# Tuning a minibinder against a MarR family regulator

The starting design is a helical, 75-residue minibinder that lays its first helix across a MarR family transcriptional regulator from Burkholderiales. All structures and binding outcomes here come from a prediction model, not from measurements.

Target sequence: MSPRPPTPEFYTADSFTKEPSIGWLLRQIKQSMICQADKLLGAHDLTHAQWAPMLRLRFHGPMSSAALARELAMDGGAMTRLLDRLEAKNLVQRERSTEDRRVVMVSLTDHGQNAMARAPAVLSQVSNEHLAGFTHEEFRTLIGLLQRVVANGQAIRDGGNASDSSSLSCSTEDDS

Starting binder: SAEEKYEDLLIWLKQVGSDPEVIAFSNEAQRALDAGEPPSDVEQLRRLIESIDDPEVRAKGREMLAAFEAARRAQ

Predicted starting complex, target first:
Amino acid sequence: MSPRPPTPEFYTADSFTKEPSIGWLLRQIKQSMICQADKLLGAHDLTHAQWAPMLRLRFHGPMSSAALARELAMDGGAMTRLLDRLEAKNLVQRERSTEDRRVVMVSLTDHGQNAMARAPAVLSQVSNEHLAGFTHEEFRTLIGLLQRVVANGQAIRDGGNASDSSSLSCSTEDDS
Amino acid sequence: SAEEKYEDLLIWLKQVGSDPEVIAFSNEAQRALDAGEPPSDVEQLRRLIESIDDPEVRAKGREMLAAFEAARRAQ
Repeated sequence: MSPRPPTPEFYTADSFTKEPSIGWLLRQIKQSMICQADKLLGAHDLTHAQWAPMLRLRFHGPMSSAALARELAMDGGAMTRLLDRLEAKNLVQRERSTEDRRVVMVSLTDHGQNAMARAPAVLSQVSNEHLAGFTHEEFRTLIGLLQRVVANGQAIRDGGNASDSSSLSCSTEDDS
Repeated sequence: SAEEKYEDLLIWLKQVGSDPEVIAFSNEAQRALDAGEPPSDVEQLRRLIESIDDPEVRAKGREMLAAFEAARRAQ
């Protein structure tokens, strides 16, 4: 098995500063994008609690309630109450899996699909506004570089504990 | 409902904040809701919102808290 690429020393204990660190930059971007998406989707009567899970369902199709909770970094009790509220508003529907009746599958209703009809346009707008002034080449470069950071993070988790896939206690997994 | 607005605020706060204090508050608030207890310790929630550095994010938190408080008074 080939050795992993060498780990650089761009940050050291003696010289580390919070600003501008990768972690700090990513948090600033996430906060700004969530704030702008909330404003635009709130104008269409969608709260963050509503549009975040519904967005996952729109792009990925039906998901187990457990998988949805992991995607949103929510515990099972909080997810159940959220889904109760969404189902009461006829935005989602739940049914037990025919293959494992302990598994509850969640999907959008027709009403939920319609409520999220503007979400792709809103998220595109928010993303493009944060990329104002970028060239297409700069955009492709940025995406490629960020993908490499994501891949390095996955390699660390796979190398450290391949059996631990059930929970991501870090909050970085809940990008809009 | 007031409870719905409260839960929306907690979910939102957890997304925009990752401080251990926010997580601890959210977990205890969730436990209390699971036990059927009414929302409590609203002043700590206010303090957490006021500690948000980004003024636009802080303003959103204030708005959501005000909506919860207004809904609670109407019930």

On the binder's helix 1, Glu4, Glu7 and Asp8 form salt bridges with target Arg85, Ile11 rests on target Ala49 and Met74, and Trp12 meets target His48 and Asp38. Helix 2 reaches target Ala78 and Arg81, while helix 4 covers target Cys35. Each step mutates the incumbent, the best binder so far.

## Step 1: Glu4 to Asp, Gln15 to Glu

This pair ranks higher and becomes the incumbent. Asp4 still touches target Arg85 but loses the salt bridges to it and Lys89. Glu15 stays on target His48, trading a hydrogen bond to Leu72's backbone for a salt bridge with Lys30. Either mutation could supply the gain.

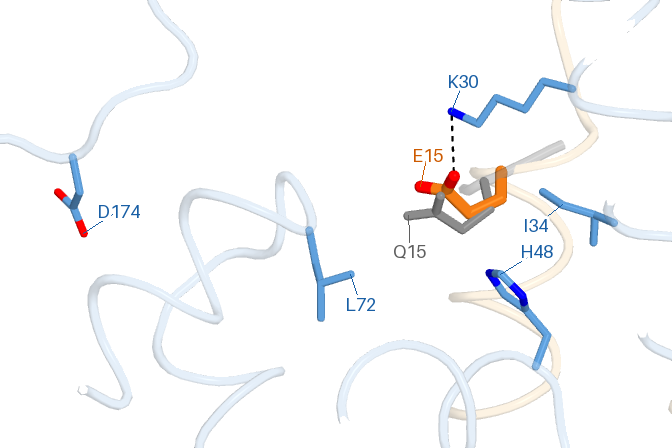
Gln15 to Glu, with the old side chain gray, the new one orange, and target residues including Lys30, His48 and Leu72 blue. The close-ups each come from a single predicted structure, whose polar contacts are dashed; some don't hold up in repeat predictions, and the text doesn't count them.

## Step 2: Glu15 to Phe

The calculation strongly disfavors this mutation and finds no reliable pose. A phenyl ring cannot pair with target Lys30 as glutamate does, and may be too bulky beside His48.

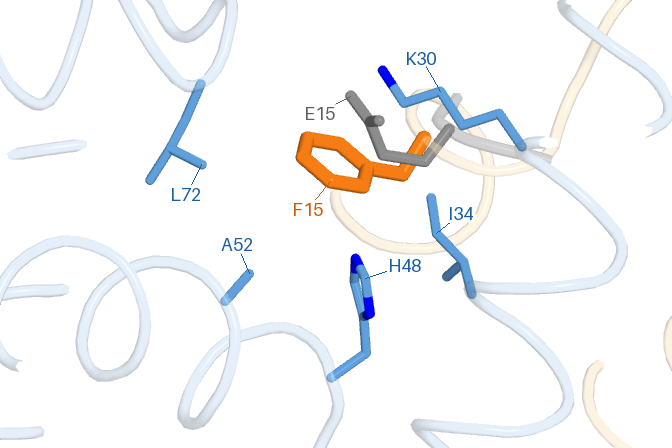
Glu15 to Phe, with target Lys30 and His48.

## Step 3: Glu15 to Gln, Glu56 to Arg

Together these are expected to reduce affinity sharply, and the binder's placement becomes uncertain. Both remove acids paired with target lysines, Lys30 and Lys39 respectively, and Arg56 might also repel Lys39.

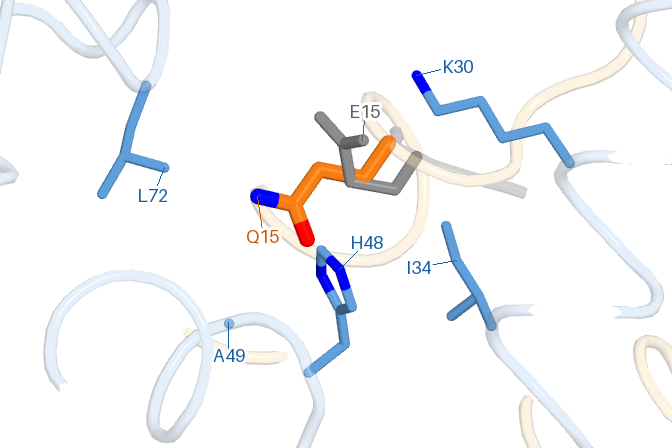
Glu15 to Gln beside target Lys30 and His48.

## Step 4: Leu33 to Phe, Glu56 to Lys

The variant ranks far lower, with no dependable binding mode. Leu33 only grazes target Arg81, whereas Glu56 engages target Cys35, Gln36 and Lys39. Charge reversal is again a suspect, though the larger Phe33 may contribute.

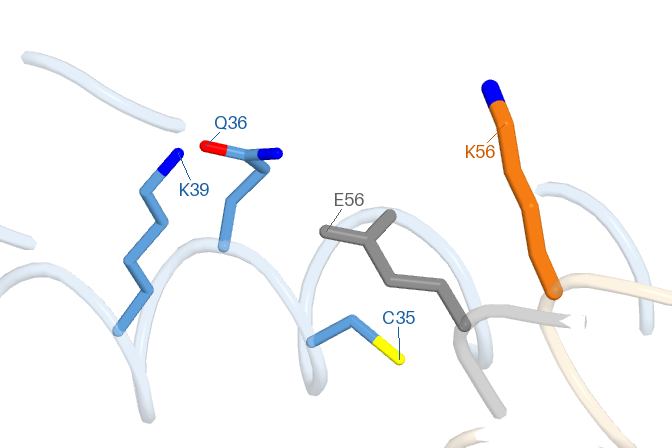
Glu56 to Lys, with target Cys35, Gln36 and Lys39.

## Step 5: Gln30 to His

This swap is predicted to be harmless but no improvement, so the incumbent stays. A hydrogen bond to target Arg81 gives way to packing against Ala78, apparently an even trade.

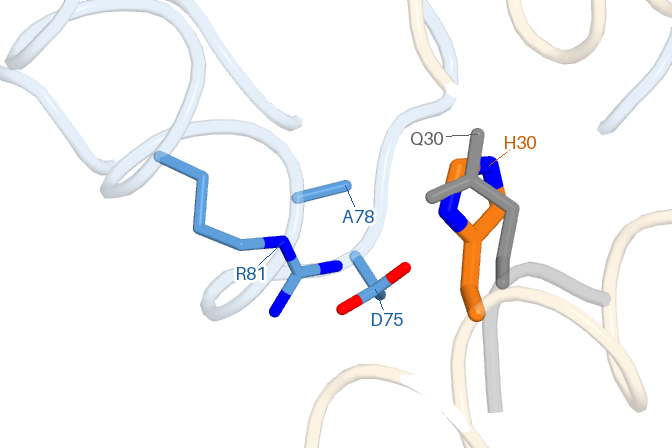
Gln30 to His near target Asp75, Ala78 and Arg81.

## Step 6: Val16 to Pro, Leu33 to Phe

These mutations are predicted to destabilize the complex severely, leaving its geometry unclear. Val16 touches target Ile34, and its backbone hydrogen-bonds to target Gln31. Proline could distort this end of helix 1, but its effect cannot be separated from that of Phe33.

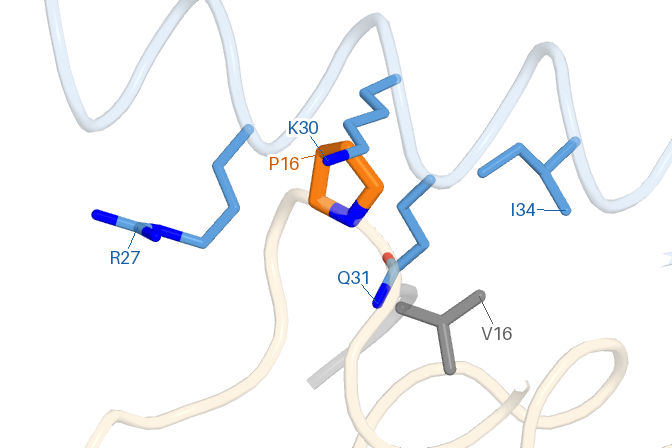
Val16 to Pro, laid onto the earlier pose, with target Gln31 and Ile34.

## Step 7: Asp4 to Gln, Asp8 to Asn

The pair is heavily disfavored, and the model cannot place the binder with confidence. Both acids sit against target Arg85, where Asp8 makes a salt bridge while hydrogen-bonding to target Thr47 and Gln50. Neutral amides probably suit this positive patch less well.

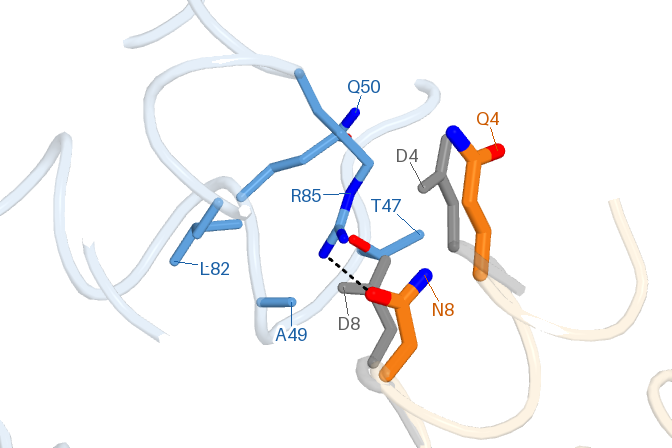
Asp4 to Gln and Asp8 to Asn, with target Thr47, Gln50 and Arg85.

## Step 8: Asp4 to Glu, Glu15 to Phe

This combination ranks far lower and yields no trustworthy pose. Phe15 alone does the same in step 2, and restoring the original Glu4 near target Arg85 does not rescue it.

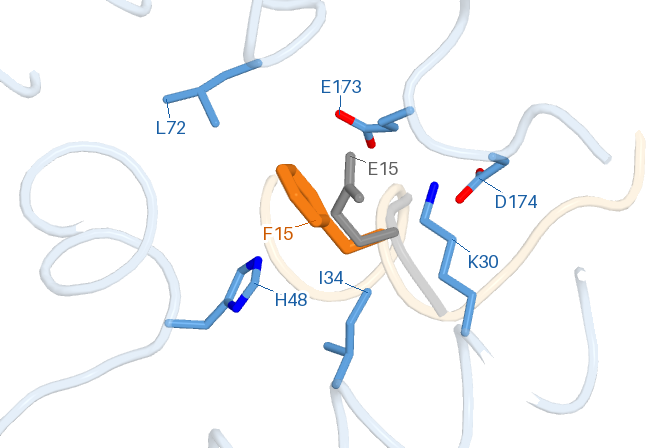
Glu15 to Phe among target Lys30, Ile34 and His48.

## Step 9: Ser18 to Met

Methionine here is expected to reduce affinity. Ser18, in the loop after helix 1, lies against target Arg27, while Met18 finds no lasting partner. The longer, nonpolar chain may fit this polar edge poorly.

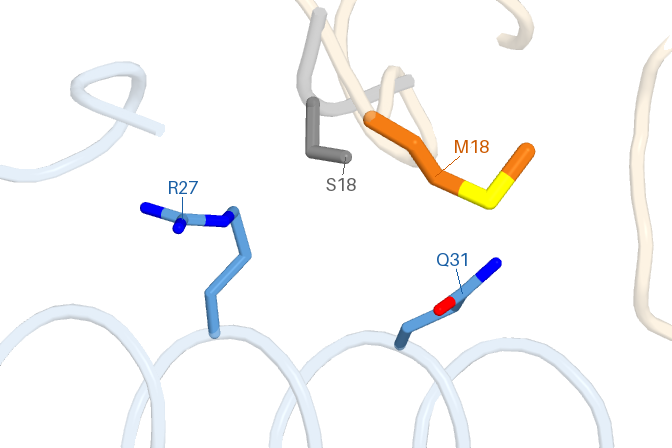
Ser18 to Met, with target Arg27 and Gln31.

## Step 10: Asp34 to Val

This mutation is expected to enhance affinity greatly and is carried forward. On helix 2, Asp34 forms a salt bridge with target Arg81 but also sits near the negative Asp75. Val34 instead nestles against target Gly77 and Ala78, and binder Leu33 settles onto Arg81, though binder Asp8 loses its bond to Gln50. Less repulsion and closer packing seem to outweigh the lost salt bridge.

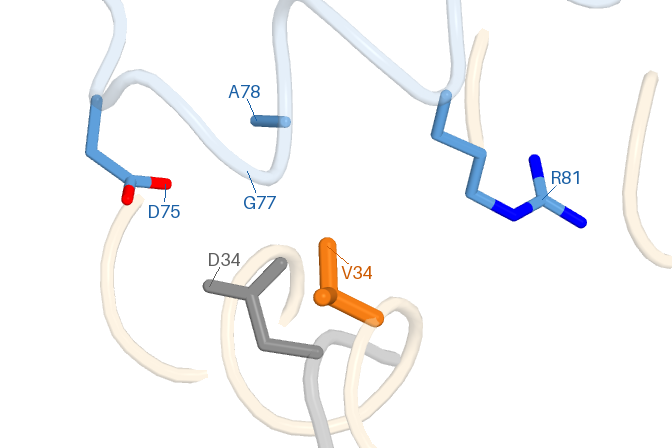
Asp34 to Val, with target Asp75, Gly77, Ala78 and Arg81.

## Step 11: Asp4 to Trp

Tryptophan is predicted to be very harmful. In the new incumbent, Asp4 holds target Arg85 through a salt bridge and a backbone hydrogen bond. Trp4 keeps only the packing, and binder Leu33 slips off target Arg81, suggesting that bulk cannot replace an acid here.

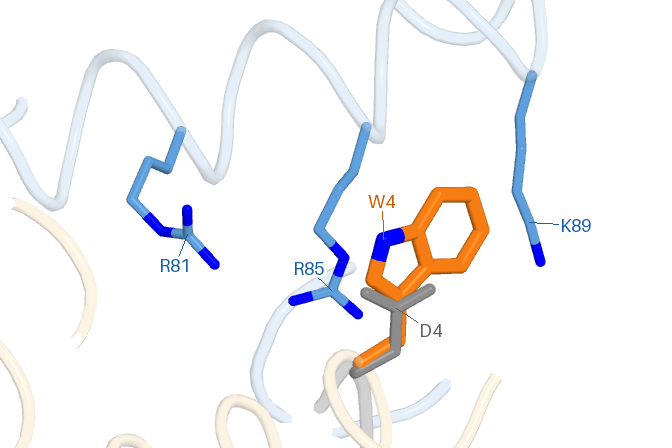
Asp4 to Trp near target Arg81, Arg85 and Lys89.

## Step 12: Asp8 to Glu, Ile11 to Leu

These two mutations rank far lower, with no convincing arrangement of the complex. Asp8 fits against target Thr47, Ala49 and Arg85, and Ile11 against Ala49, Met74 and Leu82. Both swaps preserve chemical character, so length or branching likely matters at one site or both.

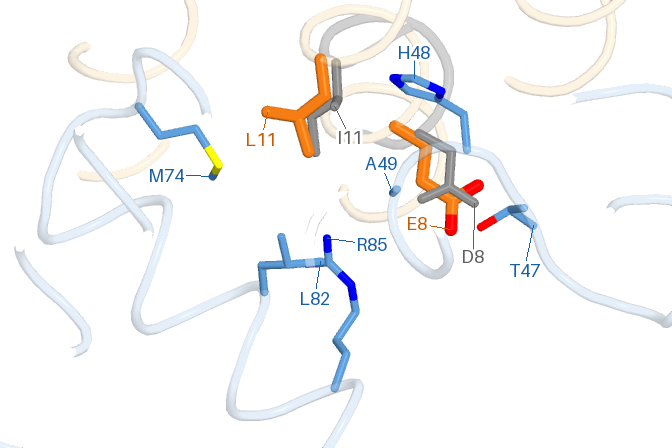
Asp8 to Glu and Ile11 to Leu, with target Ala49, Met74, Leu82 and Arg85.

## Step 13: Glu7 to Leu, Ile52 to Lys

The calculation disfavors this pair. Leu7 touches target Ala78 and Arg81 but forfeits salt bridges to Arg81 and Arg85, a plausible cost, and binder residues 4, 16 and 18 also lose contacts. In a binder loop, Ile52 brushes target Gln31, whereas Lys52 has no consistent contact.

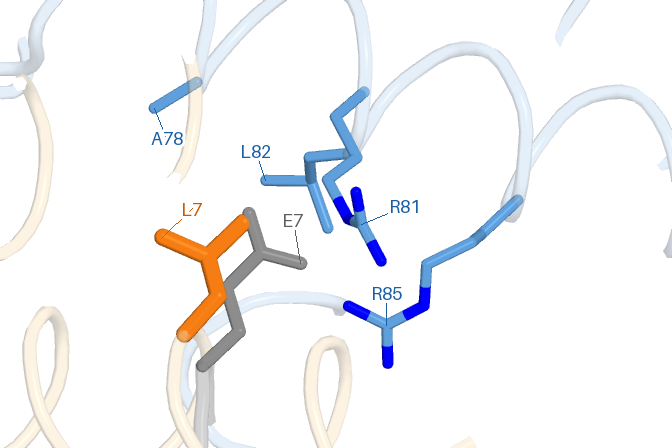
Glu7 to Leu beside target Ala78, Arg81 and Arg85.

## Step 14: Glu15 to Arg, Asp19 to Glu

A large drop in affinity is expected, and no clear pose emerges. Arg15 puts a positive charge where glutamate pairs with target Lys30. That looks the likelier cause, since binder Asp19 has no stable target partner, but neither mutation is tested alone.

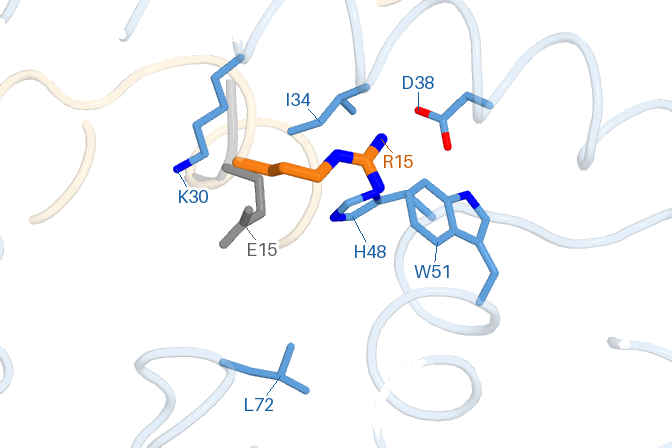
Glu15 to Arg, laid onto the earlier pose, with target Lys30 and His48.

## Step 15: Ile11 to Asn

Asparagine is predicted to destabilize the complex greatly, leaving the binder without a reliable position. Ile11 occupies a nonpolar patch formed by target Ala49, Met74 and Leu82, where an amide would probably shed water without gaining good hydrogen bonds.

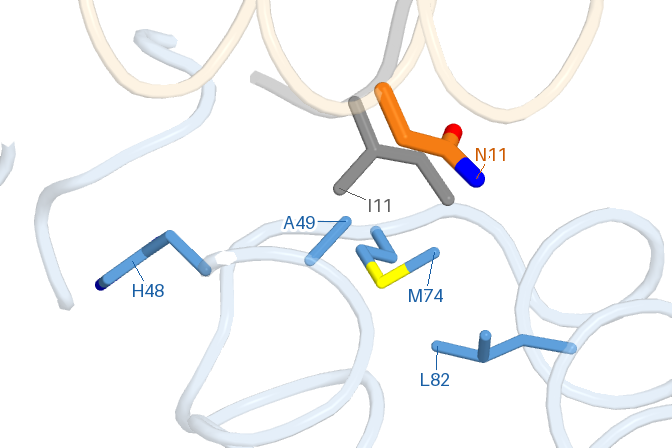
Ile11 to Asn, with target Ala49, Met74 and Leu82.

## Step 16: Lys14 to Ser, Val34 to Leu

The variant ranks far below the incumbent, and its docking is uncertain. Serine may be too short to keep Lys14's hydrogen bond to the backbone of target Ala73. Leucine might also crowd target Gly77 and Ala78, where valine fits.

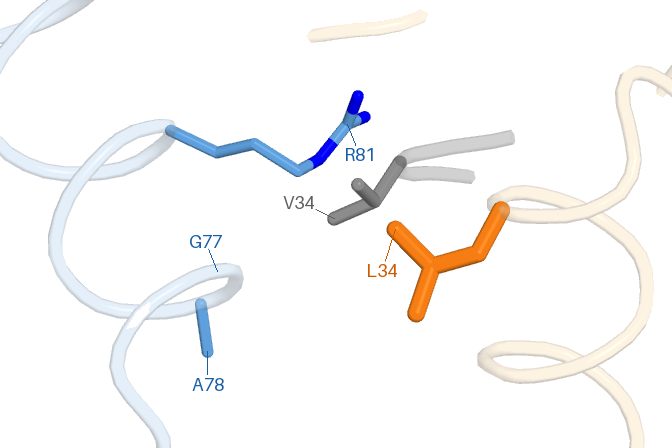
Val34 to Leu near target Gly77, Ala78 and Arg81.

## Step 17: Asp8 to Glu, Leu33 to Ala

This pair is predicted to be very harmful. Glu8 keeps most of aspartate's contacts, but Ala33 scarcely reaches target Arg81, which leucine covers. Binder Asp4 loses its backbone bond to target Arg85, and a new salt bridge from binder Lys60 to target Asp38 does not compensate. Lost packing, the longer acid or both could be responsible.

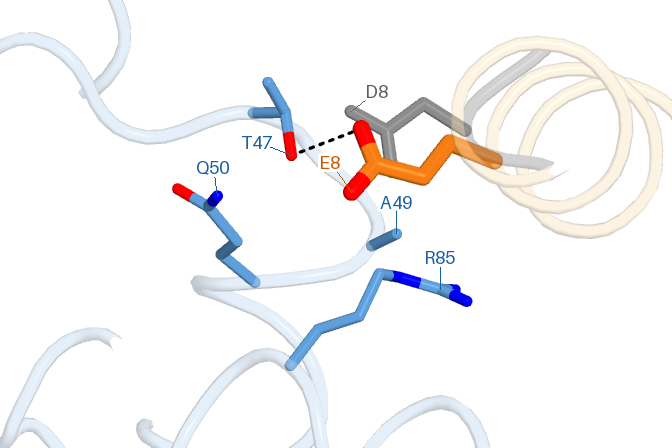
Asp8 to Glu, with target Thr47, Ala49 and Arg85.

## Step 18: Gly17 to Phe, Gln30 to His

The calculation strongly favors this pair, which becomes the incumbent. Gly17 has no lasting target contact, and Phe17 only skims target Arg27. His30 rests on target Ala78, which Gln30 merely grazes.

Elsewhere, binder Asp19, Asn27 and Arg31 gain contacts with target Arg27, Ala73 and Asp75, respectively. Binder Asp4 and Asp8 lose hydrogen bonds, and Glu15 switches its salt bridge from target Lys30 to Arg56. His30 alone is neutral in step 5, hinting at a role for Phe17, but the background differs and the direct contacts do not explain so large a gain.

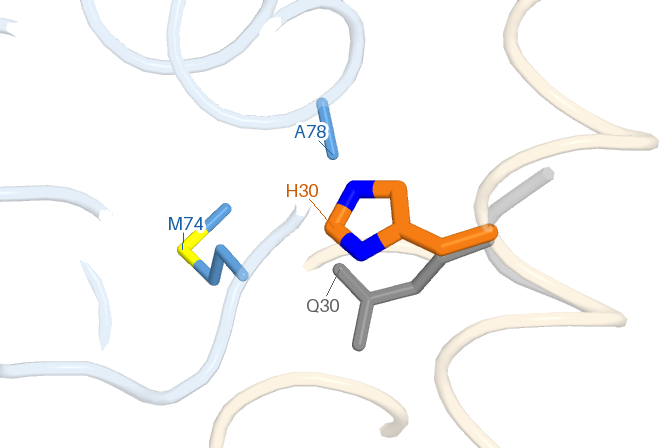
Gln30 to His, with target Met74 and Ala78.

## The resulting design

The step 18 design is the best overall, ranking far above the start with a confidently predicted interface. It carries Glu4 to Asp, Gln15 to Glu, Gly17 to Phe, Gln30 to His and Asp34 to Val.

Final binder: SAEDKYEDLLIWLKEVFSDPEVIAFSNEAHRALVAGEPPSDVEQLRRLIESIDDPEVRAKGREMLAAFEAARRAQ

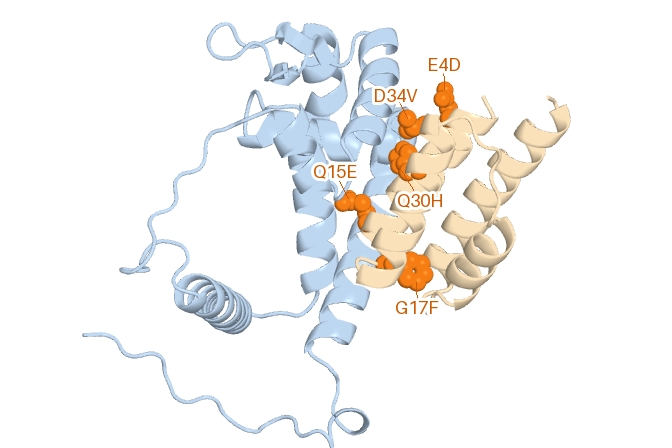
The final complex, with the target pale blue, the binder pale orange and side chains that differ from the start as orange spheres.

## What this target wants

The predictions favor acids at binder positions 4, 7 and 8, facing target Arg81 and Arg85, with isoleucine at 11 on the nonpolar patch and glutamate at 15 near target Lys30, His48 and Arg56. Binder Trp12, Lys14, Val16 and Glu56 keep their main contacts from start to finish, though none is tested alone.

On helix 2, the clearest preference is for a compact, nonpolar valine at 34 over an acid near target Asp75, with binder Leu33 alongside. Phe17 and His30 are favored as a pair.

The predictions argue against Trp4, Asn11, Phe15 and Met18 in the binder. With less certainty, because the evidence comes from paired mutations, they also disfavor positive charges at 15 or 56, proline at 16 and a longer acid at 8.